# Mutating a minibinder against PncC

The target is nicotinamide-nucleotide amidohydrolase PncC.

Target sequence: MIPSLLPQELAQLAEKVVAQNAAAGRKVVLAESCTGGLVTAALTAVPGSSEVLDRGFVTYSNGAKQELLGVSGEVIEALGAVSVACVYEMARGALERSDADVAVAISGIAGPGGGTEQKPVGTVVFARAIRGEPEPTAEERFFEGEDRAGVRRQATLCALELLLP

Starting binder sequence: MFNRKQKREAASQVWRQLKSELGNLTEEQFVDSFEHGHFSGLDEVSAKQIRAVVRMFARRYGLDVDVSFELNGDDNKIYLEFN

Computed backbone of the complex, before any changes:
């Protein structure tokens, strides 16, 4: 067995995600920001993941969100990159630019800086878009008491859970 | 072409999913303003946020609506023209 590069909790959930999506015949795409590619990396660590993972976009900068995923500059300017509107457009953009059946987008404030009173460090927003369904879903989580690594780990776990069929 | 019921349902969908990002409006204020194509009395931050969300939603769902915007201090306005 090849040693895992990622924490065991991430590896175990990624195995479930790959197995269940493969069984469902469903392909997935990621649009990552604060997680920096961790969700995509967790999936690729699973043998057979090529049947499930279509691609991952790591759109870390606001320009990348706009250029690669078609996120509106107006949305980012008015609402910020850590917003429901932004992750909606990230998920929609990723789905449209892929052969996947489901997209999950993640944007958040991992810290230690970048927080505000309204969106403190630990605020992470997620969207899921399903091909053929008109409305993405979204949720906001607050990962209280976590450092940067903890916020990113928790966000990765949440994103993997959203990919379960 | 959108009738009254279709406009209100579209507005309710936006509200249901994006309410935390629709400024200081109540659901009824947002739905009524969207249906009638007129938002008024907005501060500049709220007006920009609502405009961005409505344009995003229109693009996302293919709504044939023209959005115009009038800035005037603390009485900013958004007009929606459904085609």
């Amino acid at each position: 067995m090849i040693p895992s590069l990622l924490p065991q909790e991430l590896a175990q959930l990624a195995e479930k995600v790959v197995a269940q999506n493969a069984a469902a015949g469903r392909k997935v795409v990621l649009a990552e920001s604060c997680t920096g590619g961790l969700v995509t990396a967790a999936l690729t660590a699973v043998p057979g993941s090529s049947e499930v993972l279509d691609r991952g976009f790591v759109t870390y900068s606001n320009g990348a969100k706009q250029e690669l995923l078609g996120v509106s500059g107006e949305v980012i300017e008015a609402l910020g990159a850590v917003s429901v509107a932004c992750v909606y457009e990230m998920a929609r953009g990723a789905l449209e630019r892929s052969d996947a059946d489901v997209a999950v987008a993640i944007s958040g404030i991992a810290g230690p800086g970048g927080g505000t009173e309204q969106k403190p460090v630990g605020t992470v927003v997620f969207a899921r878009a399903i091909r053929g369904e008109p409305e993405p879903t979204a949720e906001e989580r607050f990962f209280e008491g976590e450092d940067r690594a903890g916020v990113r780990r928790q966000a990765t776990l949440c994103a993997l859970e959203l990919l379960l069929p | 072409m959108f009738n009254r019921k279709q406009k209100r349902e579209a507005a309710s969908q936006v509200w249901r999913q994006l309410k935390s990002e629709l400024g200081n409006l109540t659901e009824e204020q947002f739905v009524d303003s969207f249906e009638h194509g007129h938002f008024s009395g907005l501060d500049e931050v709220s007006a920009k946020q609502i405009r961005a969300v409505v344009r995003m939603f229109a693009r996302r769902y293919g709504l044939d609506v023209d959005v115009s915007f009038e800035l005037n201090g603390d009485d900013n306005k958004i007009y929606l023209e459904f085609n």

All structures and binding effects described here are computed predictions, not measurements.

## The target's helices around Ala78 and Ala85

The first candidate, p.Gln49Tyr, is computed to be strongly unfavorable against the starting design, our initial incumbent. Gln49, in binder helix 3, hydrogen-bonds to the backbone of target Ala78 and rests against Ala78 and Leu79. With tyrosine, no reliable complex emerges. The rigid ring may not fit here.

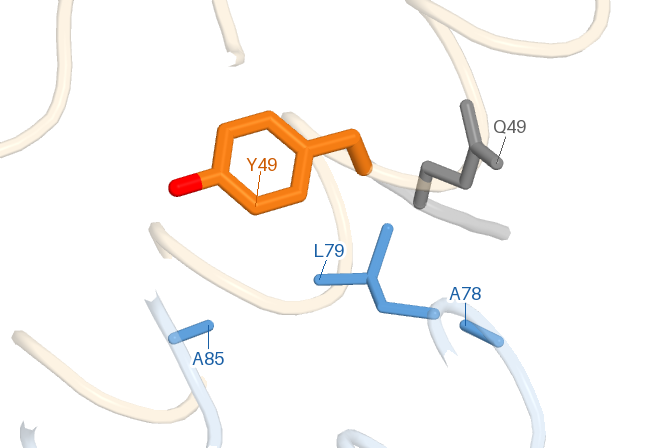
The p.Gln49Tyr site, with the old side chain in gray, the new one in orange, and target Ala78, Leu79 and Ala85 in blue. In every panel, a dashed line is a polar contact in that particular model; only those that persist from model to model count as bonds in the text.

In helix 1, p.Leu18Glu is also computed to be strongly unfavorable. The leucine lies against target Val84, Ala85 and Tyr88, whereas the mutant cannot be placed with confidence. Burying a carboxylate on this nonpolar patch probably carries a steep desolvation cost.

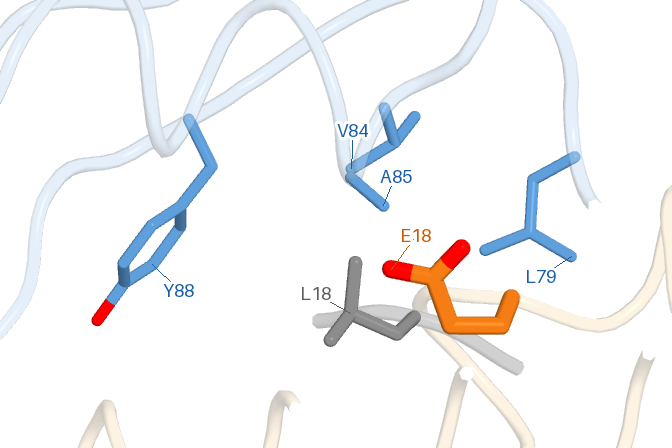
The p.Leu18Glu site with target Leu79, Val84, Ala85 and Tyr88.

## The polar residues of binder helix 3

For p.Arg55His, the computed effect is neutral, so the incumbent stays. The arginine's salt bridge to target Glu74 gives way to a hydrogen bond and close contact with the same residue, apparently an even trade.

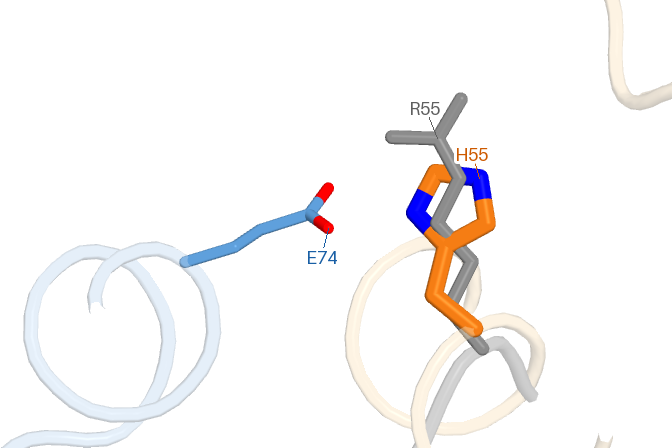
The p.Arg55His site beside target Glu74.

Next, p.Gln49Lys is computed to be neutral. Lysine keeps contact with target Leu79 but loses Ala78, including the hydrogen bond. That bond therefore seems dispensable, which points to shape as tyrosine's problem.

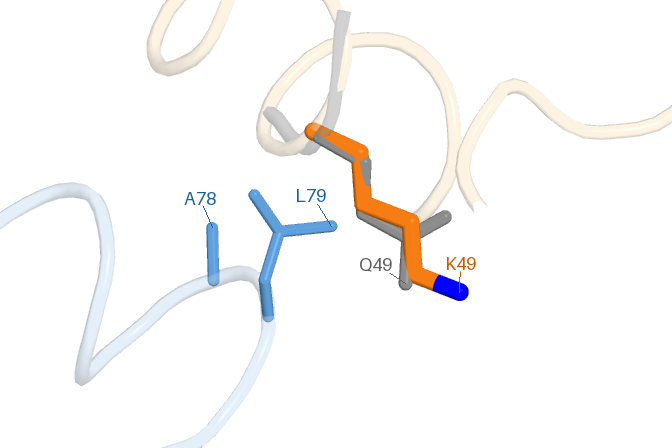
The p.Gln49Lys site with target Ala78 and Leu79.

The combination p.Glu21Gln + p.Gln49Tyr + p.Arg51Lys is computed to be highly unfavorable. In the incumbent, Glu21 of helix 1 hydrogen-bonds to the backbone of target Val84 and Ala85, and binder Arg51 pairs with target Glu74. The candidate has no trustworthy pose, but neither does p.Gln49Tyr alone, so the other mutations cannot be judged.

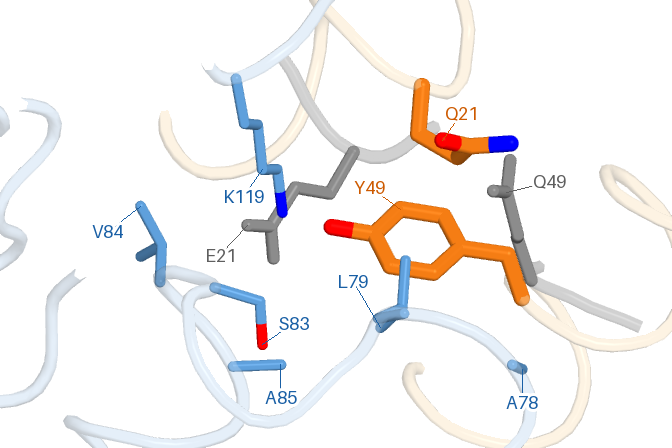
Mutations p.Glu21Gln + p.Gln49Tyr laid onto the earlier design's pose, near target Ala78, Leu79, Val84 and Ala85.

With p.Arg55Lys + p.Arg59Lys, the computed result is neutral. Lys55 preserves the salt bridge to target Glu74. Lys59 gives up the bridge to target Glu89 but also escapes the like charge of target Arg92, effects that may cancel.

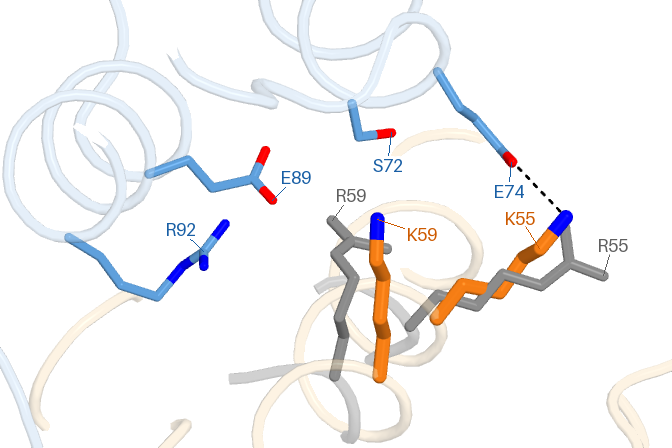
Mutations p.Arg55Lys + p.Arg59Lys with target Ser72, Glu74, Glu89 and Arg92.

## Binder helix 1 and the loops

The candidate p.Glu21Lys + p.Leu42Glu + p.Asn83His is computed to make little difference. Lys21 loses the glutamate's contacts with target Leu79 and Ser83 through Ala85, while the loop positions 42 and 83 stay off the interface. New contacts, such as binder Val53 with target Leu79, may compensate.

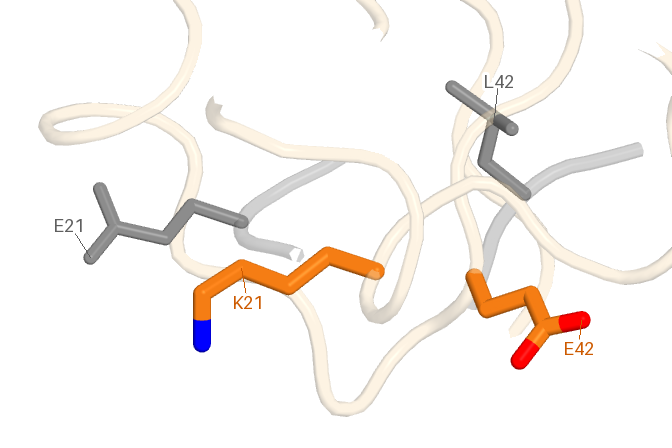
Mutations p.Glu21Lys + p.Leu42Glu, with the old binder laid onto the new pose and no target residue near enough to draw.

The pair p.Arg16Lys + p.Asp43Thr is computed to be strongly favorable and becomes the incumbent. Arg16's salt bridge to target Glu135 disappears, Lys16 only grazes target Val84, and loop position 43 makes no steady contact before or after.

The binder also shifts. Its Glu21 now pairs with target Lys119, its Gln17 reaches target Ala85 and its Val53 meets target Leu79, while its Leu18 leaves target Val84 and Ala85. The new seating plausibly explains the gain, though neither mutation can be credited alone.

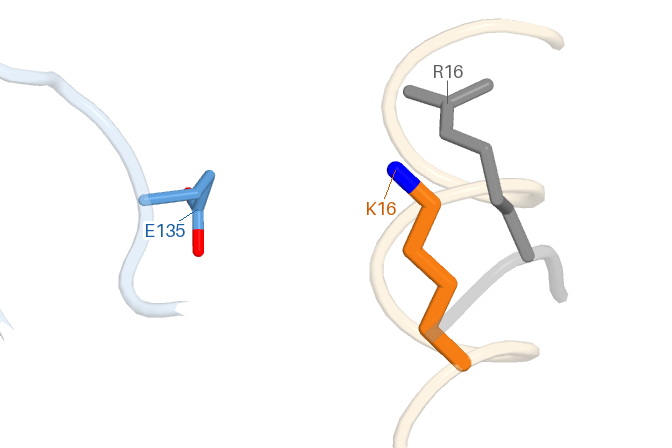
The p.Arg16Lys site with target Glu135.

## The target surface around Tyr88, Glu89 and Glu135

Against this incumbent, p.Met56Asn + p.Arg60Gly is computed to be neutral. In helix 3, Asn56 retains methionine's contacts with target Val75 and Glu89 and adds a hydrogen bond to the latter. Gly60 forfeits salt bridges to target Glu89 and Glu96, but replaces a like-charge encounter with target Arg92 by a backbone hydrogen bond. Gains and losses seem to balance.

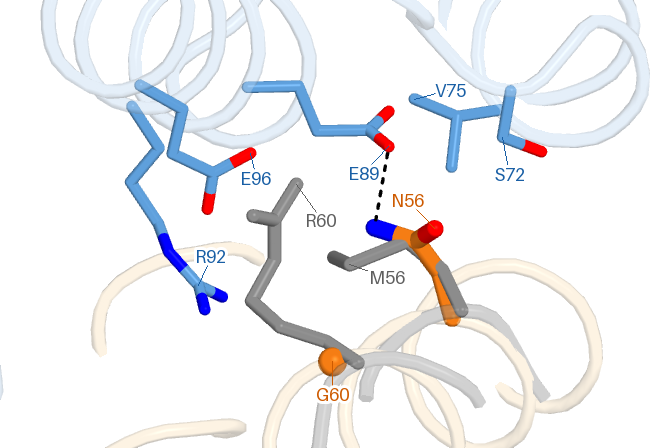
Mutations p.Met56Asn + p.Arg60Gly with target Ser72, Val75, Glu89, Arg92 and Glu96.

Together, p.Gln17Tyr + p.Ala52Val + p.Arg59Lys are computed to be strongly unfavorable. Tyr17 adds a hydrogen bond to target Glu89, Val52 adds contact with target Ala78, and Lys59 loses only a faint touch on target Ser72. Elsewhere, salt bridges break between binder Arg51 and target Glu74, and between binder Arg60 and target Glu96. Extra bulk may gain local contacts at its neighbors' expense.

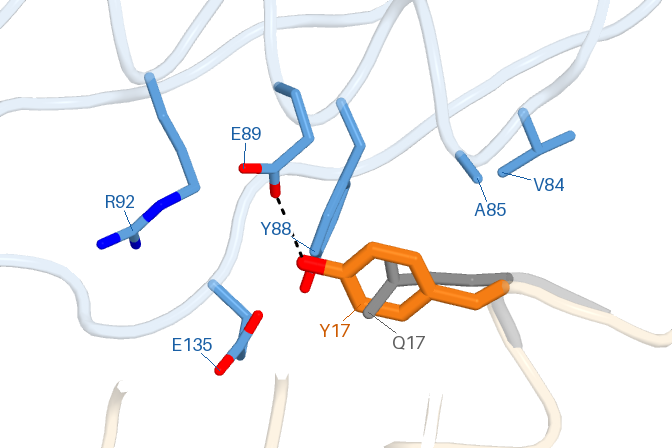
The p.Gln17Tyr site among target residues including Ala85, Tyr88 and Glu89.

On its own, p.Gln17Leu is computed to be favorable and is carried forward. Leucine touches target Ala85 and Tyr88 just as glutamine does. The likely benefit is chemical: a hydrocarbon side chain suits a methyl group and an aromatic ring better than a polar amide does.

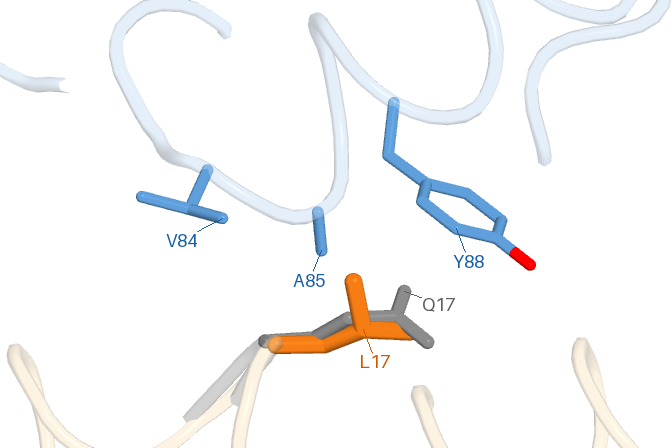
The p.Gln17Leu site with target Val84, Ala85 and Tyr88.

Adding p.Gln13Lys + p.Phe69Ile + p.Ile78Val is computed to be favorable, and all three join the incumbent. Lys13, in helix 1, keeps glutamine's contact with target Glu135 and adds a salt bridge to it. That is the visible explanation, but binder strand positions 69 and 78, neither in steady contact with the target, could contribute through the fold.

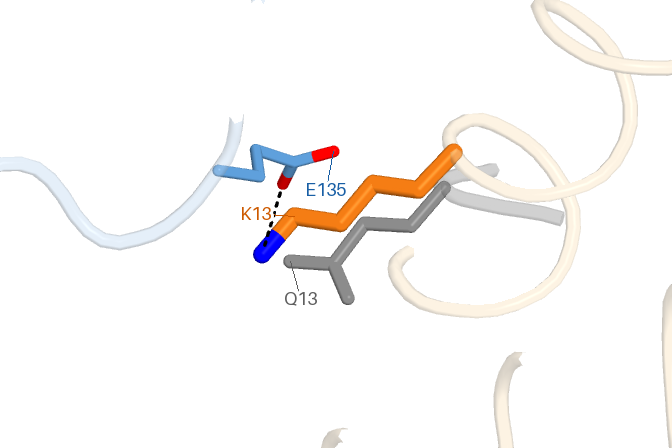
The p.Gln13Lys site beside target Glu135.

## The target surface around Glu74, Leu79 and Lys119

For p.Lys16Phe + p.Gln49Leu + p.Met56Tyr, the computed effect is highly unfavorable. The incumbent's Lys16 skims target Val84, its Gln49 meets target Ala78 and Leu79, and its Met56 lies across target Ser72, Val75 and Glu89. Crowding by the new rings is possible, but the candidate yields no dependable complex to show the cause.

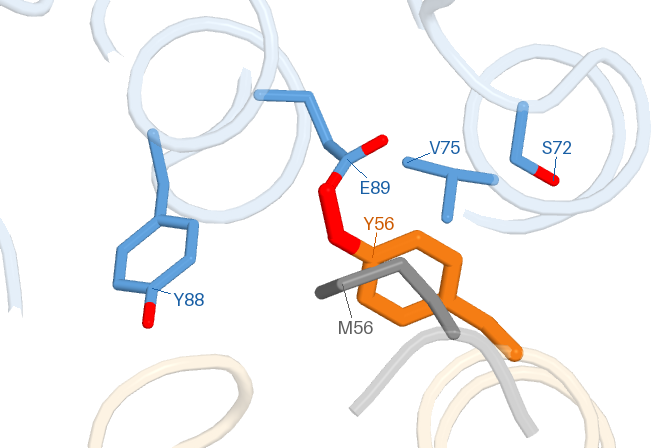
The p.Met56Tyr site with target Ser72, Val75, Tyr88 and Glu89.

The pair p.Glu21Asp + p.Ala52Ile is computed to be strongly unfavorable. Asp21 maintains both the contact with target Leu79 and the bridge to target Lys119. Ile52 reaches beyond target Glu74 and Val75 to Ala78, and binder Arg51 again loses its bridge to Glu74. The parallel with Val52 suggests that this position needs a small residue, although neither mutation is tested alone.

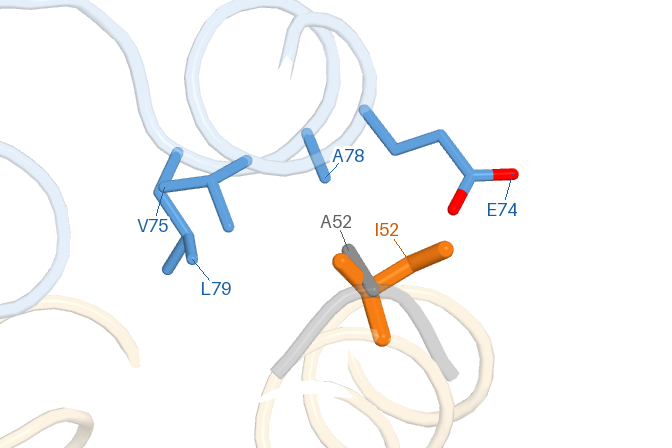
The p.Ala52Ile site with target Glu74, Val75, Ala78 and Leu79.

Next, p.Glu21Lys + p.Arg59Lys is computed to be unfavorable. Position 59 loses only its slight touch on target Ser72, whereas position 21 loses target Leu79 and the bridge to Lys119. Lys21 appears in a neutral candidate earlier, before that bridge exists, so its cost probably depends on the pose.

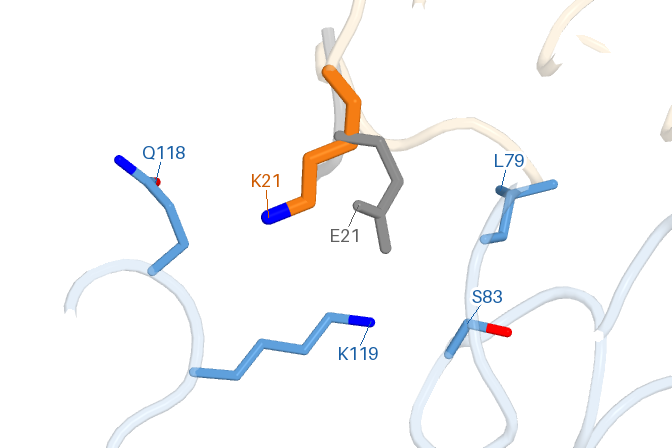
The p.Glu21Lys site with target Leu79, Ser83, Gln118 and Lys119.

With p.Lys13Tyr + p.Glu21Val, the computed outcome is unfavorable. Tyr13 gains a hydrogen bond to target Tyr88 but cannot form the salt bridge to target Glu135, which binder Lys16 takes over. Val21 loses target Lys119 and scarcely reaches Leu79. The new contacts apparently do not repay these losses.

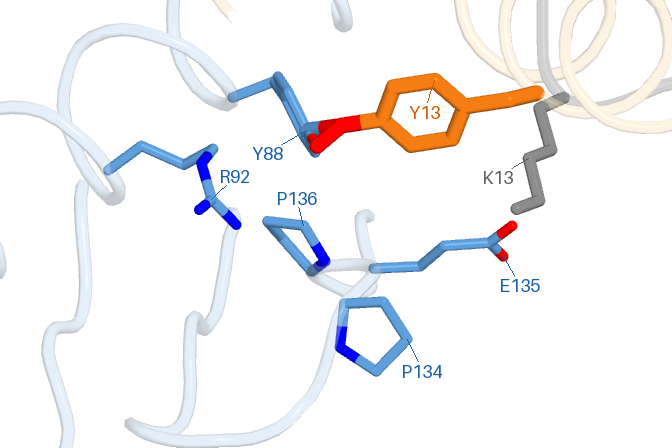
The p.Lys13Tyr site with target Tyr88, Arg92, Pro134, Glu135 and Pro136.

In helix 3, p.Val53Leu + p.Arg55Glu is computed to be strongly unfavorable. Position 53 switches from target Leu79 to Ala85. Glu55 loses the arginine's bridge to target Glu74, and binder Arg51 loses its own as well. Since histidine and lysine are tolerated at position 55 earlier, repulsion between carboxylates is a reasonable suspect, though Leu53 may contribute.

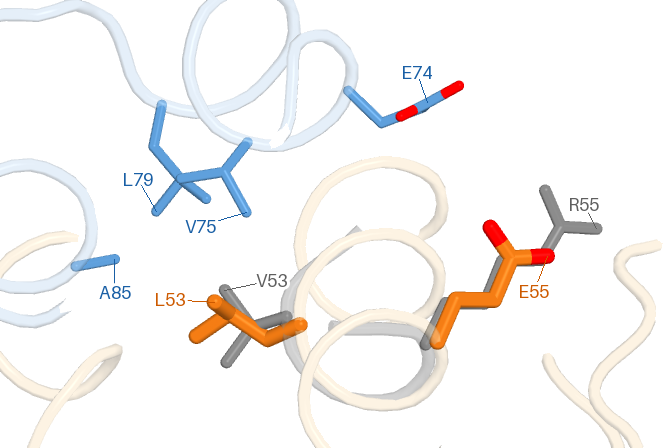
Mutations p.Val53Leu + p.Arg55Glu with target Glu74, Val75, Leu79 and Ala85.

The candidate p.Ser20Lys + p.Glu21Lys + p.Gly73Asp is computed to be unfavorable. Lys20 drops serine's marginal contacts with target Val84 and Glu140, and loop position 73 remains off the interface. Lys21 merely brushes target Lys119, replacing a salt bridge with like charges, which probably outweighs a new bridge from binder Arg59 to target Glu89.

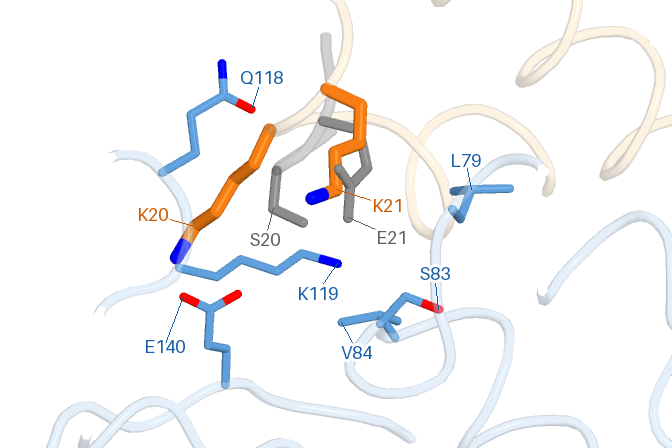
Mutations p.Ser20Lys + p.Glu21Lys near target residues including Leu79, Val84, Lys119 and Glu140.

## The whole interface

The best design carries p.Gln13Lys + p.Arg16Lys + p.Gln17Leu + p.Asp43Thr + p.Phe69Ile + p.Ile78Val. It is computed to be far more favorable than the start, and its interface is modelled with confidence.

Final binder sequence: MFNRKQKREAASKVWKLLKSELGNLTEEQFVDSFEHGHFSGLTEVSAKQIRAVVRMFARRYGLDVDVSIELNGDDNKVYLEFN

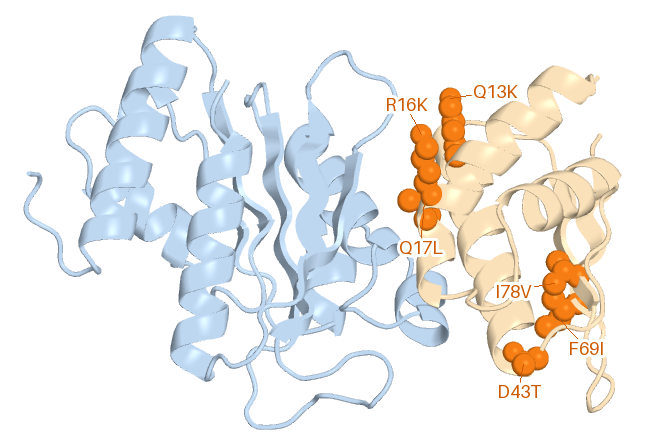
The final complex, with the target in pale blue, the binder in pale orange, and side chains that differ from the start as orange spheres.

The predictions favor nonpolar contacts flanked by complementary charges. On binder helix 1, that means leucine at 17 against target Tyr88, a positive residue at 13 for target Glu135 and, in the final pose, an acidic residue at 21 for target Lys119.

On helix 3, they favor a flexible polar residue at 49 beside target Ala78 and Leu79, alanine at 52 against target Glu74 and Val75, and valine at 53 against Leu79. Binder Arg51 and Arg55 supply the positive charge for Glu74. Binder Met56 and Arg60 meet target Glu89 but tolerate joint replacement, while binder Tyr61, never mutated, hydrogen-bonds to target Tyr88 and the backbone of Pro134.

The predictions argue against tyrosine at 49 and glutamate at 18, each tested alone in the starting design. Less directly, through combined mutations, they discourage larger, branched residues at 52, a negative charge at 55, and removing the acid at 21 once it pairs with target Lys119.